The binder covers a patch on a cytochrome c domain-containing protein from Pseudomonadota. The patch takes in a helical stretch from the target's valine and lysine through to a cysteine and histidine, a neighbouring loop, and a second helical stretch rich in valine and methionine that runs into a proline.

Target sequence: MFLTQSFQLRSWGVFLGMWICALSQGHAADVKAGQVKAGMCATCHGANGLSTMPNAPHLAGQPAIYIEEQLKQYRSGKRSNEVMAVMAKPLTDKEIEDLAAWYASIPIEVGQPR

Starting binder: QQRRRFRDDDEFRRRIRQYEEIFRRAIRLFRRRGGNTDDMEREWNRLIRRFRREGATEAQISRSFGRFFLRYFRRFGFRDFFF

This is the structural model for those sequences.
């Protein structure tokens, strides 16, 4: 009885470890993929995340968690904007994570007001 | 970013599938508001044919569709700013 459980625990530990590693790799944010995908966002939000359009906010340096939640809310319809809803609807969770990581990685510096 | 031509029709369709979904949703939105989408559809088809023929990197595709969608969102009044 004890020997049988010992063999099962060792076998399960190896398989469980392999599963955990695979899942971690699949969820890692990819800043470079985010930058590439951000090309479709840049016309409104700026290539560097500094918008030149009055109603498109700056995205540069915004926290990744905030960007991710806003894109998910546009995709689900919880945050209302007809343009962002169209743009966000087909985004996968991975693409949203990658975009959020890209914009959050952009350094910002606040100048003095004139 | 190196330019890469699409030689495999299945590869091309996978790479643009997401932009096609955005396009379909935009078309429905504009038509629901009474817009005529004929020019947009013609320009879409020209853009797709150009990407098939010449190839493009993912970055080039992403930027080109970003400009395309902004043009038509503005045309249909979604990006008008009052100042």
């Amino acid at each position: 009885m004890f020997l049988t459980q010992s063999f099962q625990l060792r076998s399960w530990g190896v398989f469980l470890g392999m599963w955990i590693c695979a899942l971690s790799q699949g969820h890692a944010a990819d800043v470079k993929a985010g930058q590439v995908k951000a090309g479709m966002c840049a016309t409104c939000h700026g290539a560097n995340g500094l918008s030149t359009m009055p109603n498109a906010p700056h995205l540069a340096g915004q926290p990744a968690i905030y960007i991710e939640e806003q894109l998910k809310q546009y995709r689900s319809g919880k945050r209302s904007n007809e343009v962002m809803a169209v743009m966000a609807k087909p985004l996968t969770d991975k693409e949203i994570e990658d975009l959020a990581a890209w914009y959050a990685s952009i350094p910002i510096e606040v100048g003095q007001p004139r | 970013q190196q330019r890469r031509r699409f030689r495999d029709d299945d590869e091309f369709r996978r790479r643009i599938r997401q932009y096609e979904e955005i396009f379909r949703r935009a078309i429905r939105l504009f038509r629901r508001r009474g817009g005529n989408t004929d020019d947009m559809e013609r320009e879409w088809n020209r853009l797709i044919r150009r990407f098939r023929r010449e190839g493009a990197t993912e970055a080039q595709i992403s930027r080109s569709f970003g400009r395309f969608f902004l043009r038509y969102f503005r045309r249909f009044g979604f990006r008008d700013f009052f100042f």

All structures and binding changes here come from a model's assessment of each variant's interface, and none is measured. Every mutation is in the binder, and each mutant is made from and compared with the incumbent, the best design so far.

## Mutant 1: R25N

Q: R25, in the binder's first helix, lies against target V86 and K89. In your opinion, does R25N push predicted affinity up or down?

A: Neither, it seems, and the incumbent stays. The shorter asparagine keeps V86 but loses K89, which suggests that the K89 contact adds little.

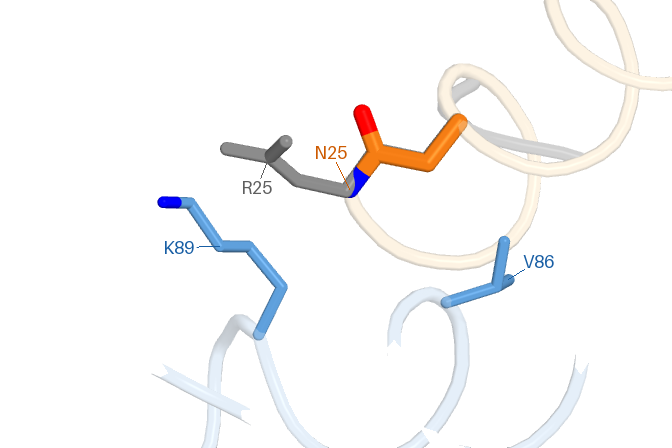
R25N beside target V86 and K89, with the old side chain gray, the new one orange and target residues blue. Throughout, dashed lines are the polar contacts of just the one model drawn; only those that persist from model to model count as bonds in the text.

## Mutant 2: E21R+R67Q

Q: E21 in the first helix touches target P90, and the backbone of R67 in the third helix hydrogen-bonds to target T43. Does E21R+R67Q reduce predicted affinity?

A: Yes, it reduces it, so neither mutation is kept. R21 still touches P90, while Q67 rests on T43 without the hydrogen bond. That loss may matter, but the charge reversal at 21 could also be responsible.

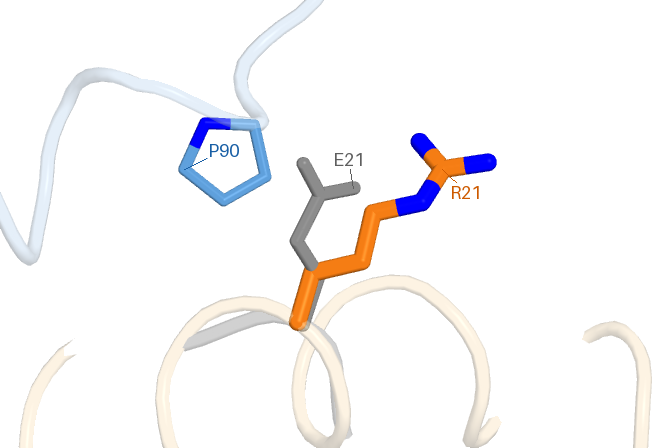
E21R beside target P90.

## Mutant 3: E21I+F69Y

Q: E21 meets target P90, and F69 in the third helix sits on target M87. Relative to the incumbent, would E21I+F69Y be expected to raise or lower binding?

A: Lower it, most likely, and by a lot. Both are dropped. I21 keeps P90, but Y69 only grazes M87. A hydroxyl may be unwelcome at this nonpolar spot, though the two effects cannot be separated.

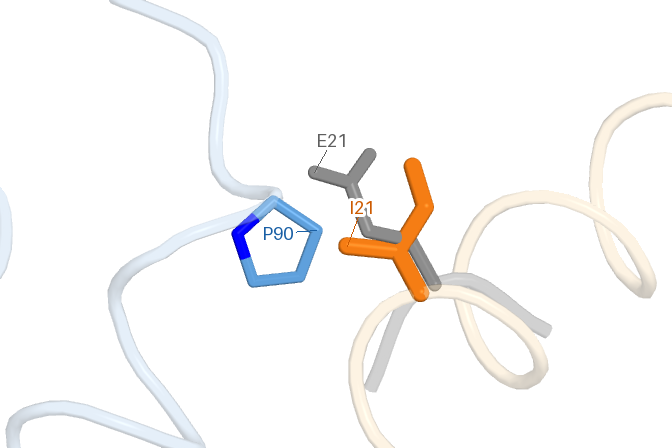
E21I beside target P90.

## Mutant 4: F78I

Q: F78, in the binder's C-terminal tail, rests on target E82 and V83. Does F78I leave predicted binding intact?

A: Yes, essentially untouched, and the incumbent stands. Isoleucine loses E82 but holds V83, so a nonpolar side chain seems sufficient here even without a ring.

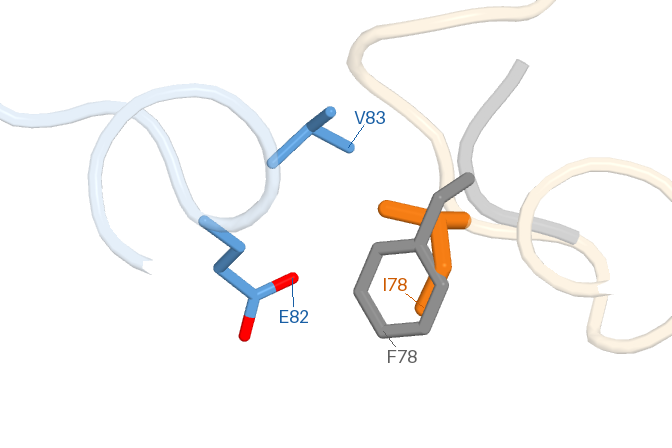
F78I beside target E82 and V83.

## Mutant 5: Y19R

Q: Y19 in the first helix leans on target M40. Would you expect Y19R to help this binder engage the target?

A: No, it should hinder engagement severely, and it is discarded. Arginine still reaches M40 but brings a positive charge close to target K37, and binder S62 loses its hydrogen bonds to the backbone of K37 and M40. Repulsion probably unsettles this corner.

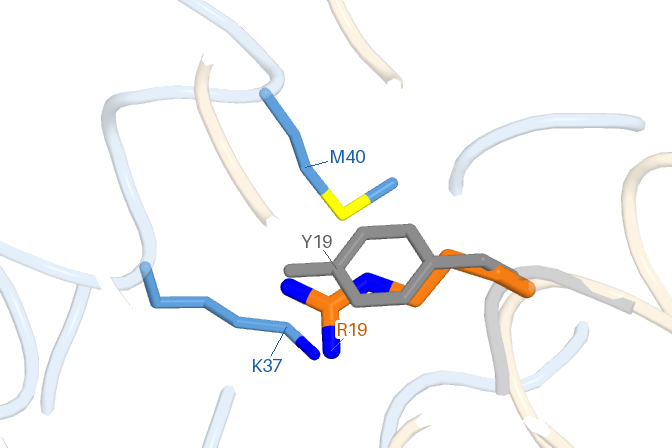
Y19R beside target K37 and M40.

## Mutant 6: S62A+F82G

Q: S62 in the third helix touches target G39 and hydrogen-bonds to the backbone of target V36, K37 and M40. F82 in the tail has no lasting contact. Do you think S62A+F82G moves predicted affinity up or down?

A: Up, and this mutant becomes the incumbent. A62 gives up the serine side chain's hydrogen bonds and nestles against G39 and M40. G82 brushes several target residues, including Y74 and R79, and binder D80 gains a backbone hydrogen bond to target N81. Glycine may let the tail settle closer, but neither mutation can be credited alone.

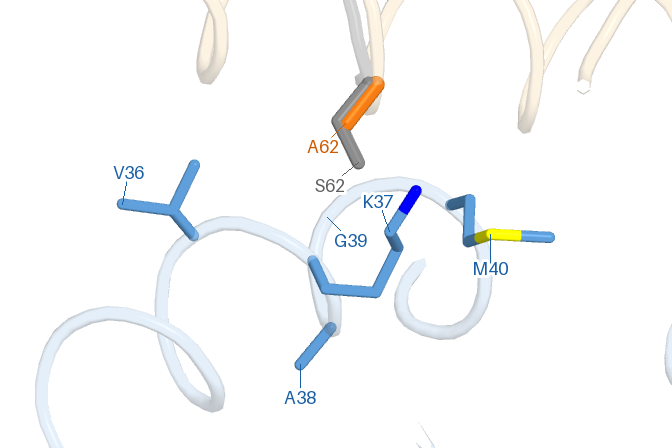
S62A beside the target stretch from V36 to M40.

## Mutant 7: Y19K+A62L

Q: Y19 touches target M40, and A62 touches target G39 and M40. Does Y19K+A62L reduce predicted affinity?

A: Yes, it does, and the incumbent stays. K19 loses M40 and, like the earlier arginine, puts positive charge near target K37. L62 spreads onto target V36 and K37, while binder R63 loses G39. Repulsion, crowding or both could be at work.

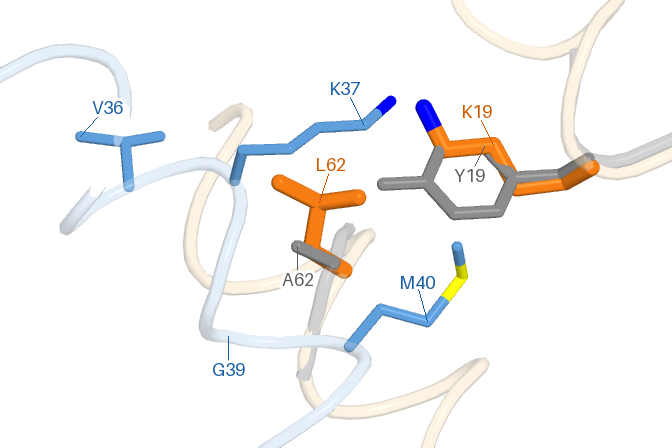
A62L and Y19K beside target V36, K37, G39 and M40.

## Mutant 8: D80N

Q: D80 in the tail hydrogen-bonds to target N81 through both backbone and side chain. Would D80N be expected to raise or lower binding?

A: Neither; binding would likely be unchanged, so D80 stays. Asparagine makes the same bonds, suggesting that the negative charge is dispensable.

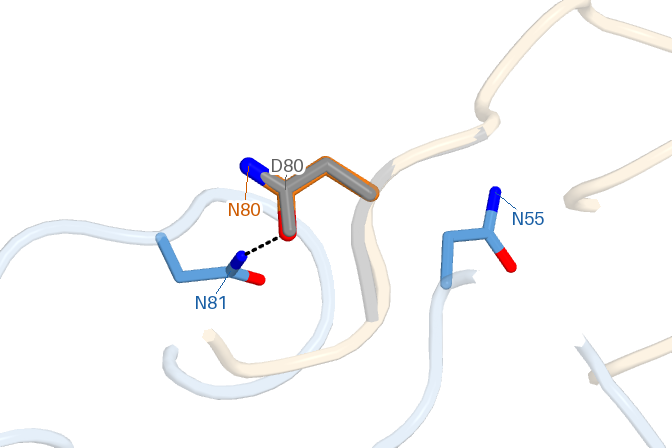
D80N beside target N55 and N81.

## Mutant 9: I22L+F78T

Q: I22 in the first helix sits against target M87 and P90, and F78 against target E82 and V83. Does I22L+F78T leave predicted binding intact?

A: No, it impairs it badly, and both are dropped. L22 keeps its partners and adds target V86, but T78 has no stable contact, and the tail loses hydrogen bonds to target N55 and N81. Since isoleucine is tolerated at 78, the small, polar threonine is the likelier cause, though it is not tested alone.

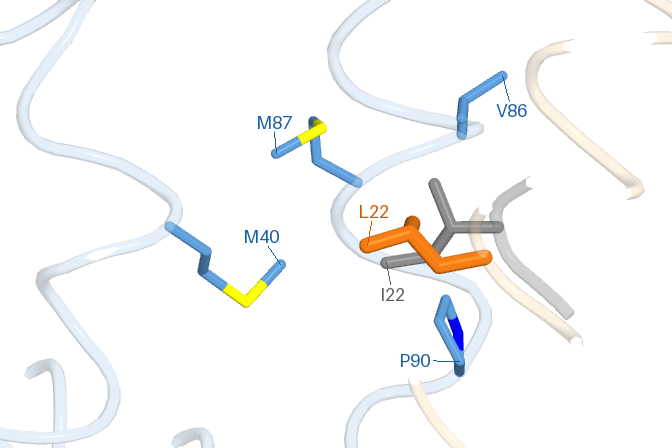
I22L beside target M40, V86, M87 and P90.

## Mutant 10: A62V

Q: A62 fits against target G39 and M40. Would you expect A62V to help the binder engage?

A: No, it should hinder engagement, so alanine stays. Valine touches the same residues, but binder R63 again loses G39, as it does with leucine. The helix passes close to the target's backbone here, and there is probably little room for a larger side chain.

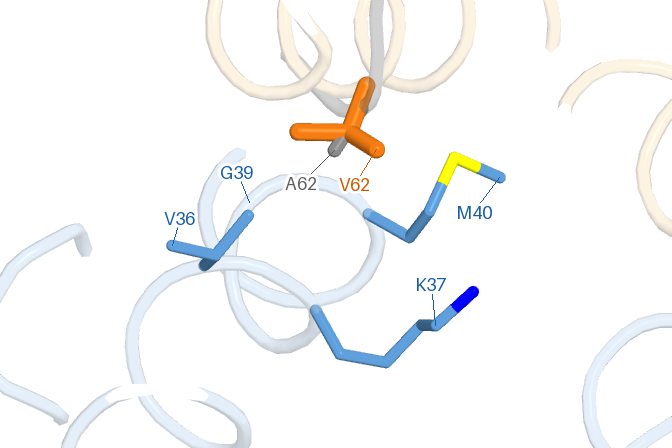
A62V beside target V36, K37, G39 and M40.

## Mutant 11: R25E

Q: R25 touches target V86 and K89, with its positive charge near that of the lysine. What is your view: does R25E push predicted affinity up or down?

A: Down, and R25 stays. Glutamate keeps both contacts and forms a salt bridge with K89, so the contacts do not explain the decline. A new charge pair is no guarantee of improvement.

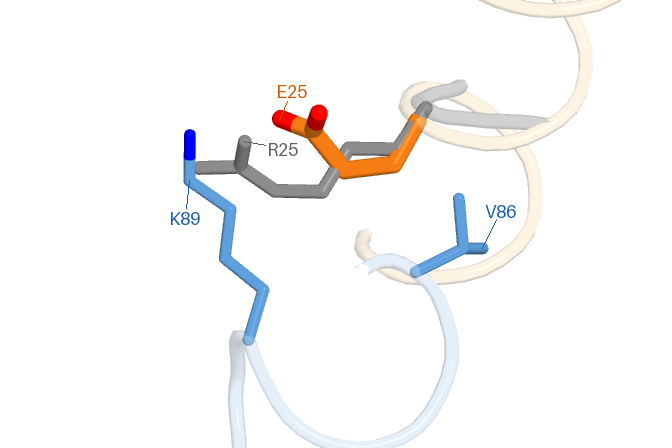
R25E beside target V86 and K89.

## Mutant 12: I22V+F78N

Q: I22 touches target M87 and P90, and F78 touches target E82 and V83. Does I22V+F78N reduce predicted affinity?

A: Yes, sharply, and neither is kept. V22 loses M87, N78 finds no regular partner, and the tail again sheds hydrogen bonds to target N55 and N81. This fits the idea that a nonpolar residue at 78 anchors the tail, although position 22 may share the blame.

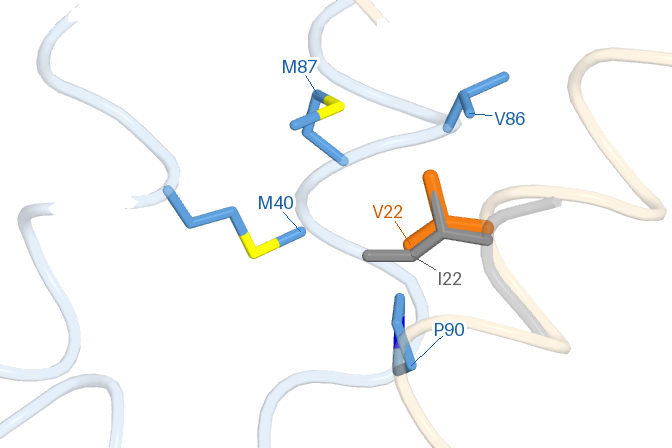
I22V beside target M40, V86, M87 and P90.

## Mutant 13: F83A

Q: F83, the binder's last residue, lies on target P57 and R79. Relative to the incumbent, would F83A be expected to raise or lower binding?

A: Raise it, most likely, and this mutant becomes the incumbent. Alanine leaves those residues and touches target N55. The bulky ring may have been an awkward fit at the tail's end, though the contacts alone do not establish why.

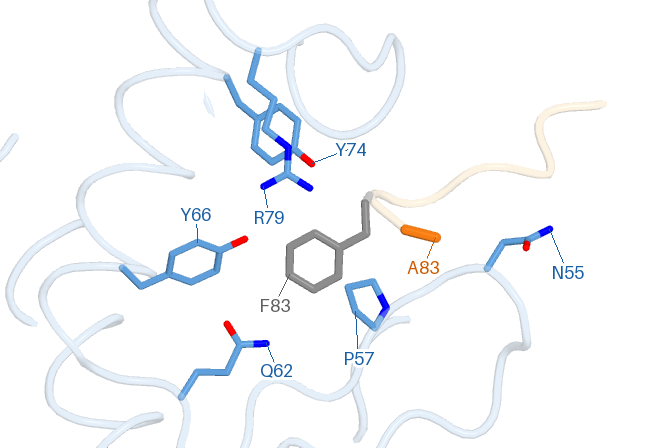
F83A among target residues including N55, P57, Y74 and R79.

## Mutant 14: D80N

Q: With A83 now in place, D80 still hydrogen-bonds to target N81. Does D80N leave predicted binding intact in this setting?

A: Yes, essentially untouched, and the incumbent stands. The same bonds form, again suggesting that hydrogen bonding matters more here than charge.

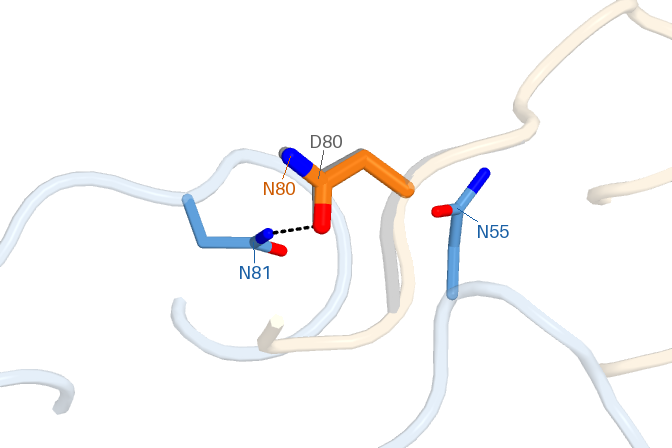
D80N beside target N55 and N81.

## Mutant 15: F81L

Q: F81 in the tail contacts target C44, M53, N55, A56 and V83, and pairs backbone to backbone with N55. Would you expect F81L to help engagement?

A: No, it should hinder it, so F81 stays. Leucine retains only M53 and V83, and the backbone bond to N55 shifts to binder G82. The broad ring probably fills this pocket better than leucine can.

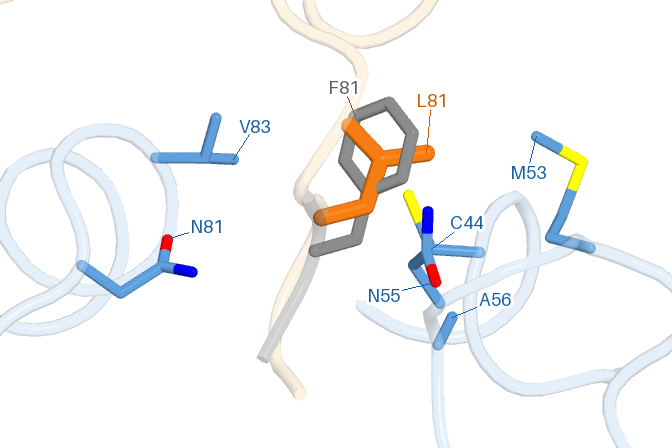
F81L among target C44, M53, N55, A56, N81 and V83.

## Mutant 16: I22M+G82P

Q: I22 touches target M87 and P90, and the backbone of G82 hydrogen-bonds to target Y74 and R79. Would you say I22M+G82P sends predicted affinity up or down?

A: Down, and both are dropped. M22 adds target M40, but P82 loses steady contact, and the tail's backbone bonds to target N55 and N81 from binder R79 and D80 disappear. Proline is rigid and lacks a backbone NH, so it may distort the tail, although neither mutation is isolated.

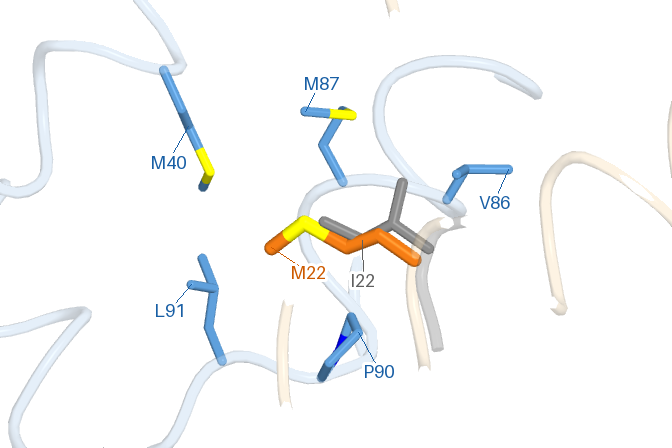
I22M beside target M40, V86, M87, P90 and L91.

## What this target wants

The best design is mutant 13, which carries S62A+F82G+F83A. Its modelled interface is confident, and it is predicted to bind far better than the start.

Final binder: QQRRRFRDDDEFRRRIRQYEEIFRRAIRLFRRRGGNTDDMEREWNRLIRRFRREGATEAQIARSFGRFFLRYFRRFGFRDFGA

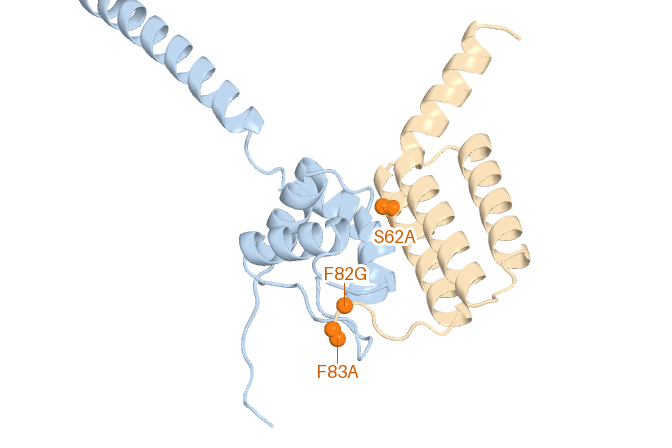
The final complex, with the target pale blue, the binder pale orange and the side chains that differ from the start shown as orange spheres.

The predictions favor nonpolar cover for the target's methionines and valines: binder Y19 on M40, I22 on M87 and P90, F69 and F73 on M87, and L70 on T43, C44 and M53. Around these, binder Q18 hydrogen-bonds to target K37 and E95, and binder R33 pairs with target E82. Q18, R33, L70 and F73 are never varied, so their value is inferred from contacts alone.

In the binder's tail, the predictions favor phenylalanine or isoleucine at 78, aspartate or asparagine at 80, an aromatic ring at 81, and small residues at 82 and 83, with the backbone hydrogen-bonded to target N55, Y74, R79 and N81. Position 62 does best small, as alanine.

They argue against positive charge at 19 near target K37, extra bulk at 62, glutamate at 25 and leucine at 81. With less certainty, because these come only in pairs, they also disfavor small polar residues at 78, tyrosine at 69 and proline at 82.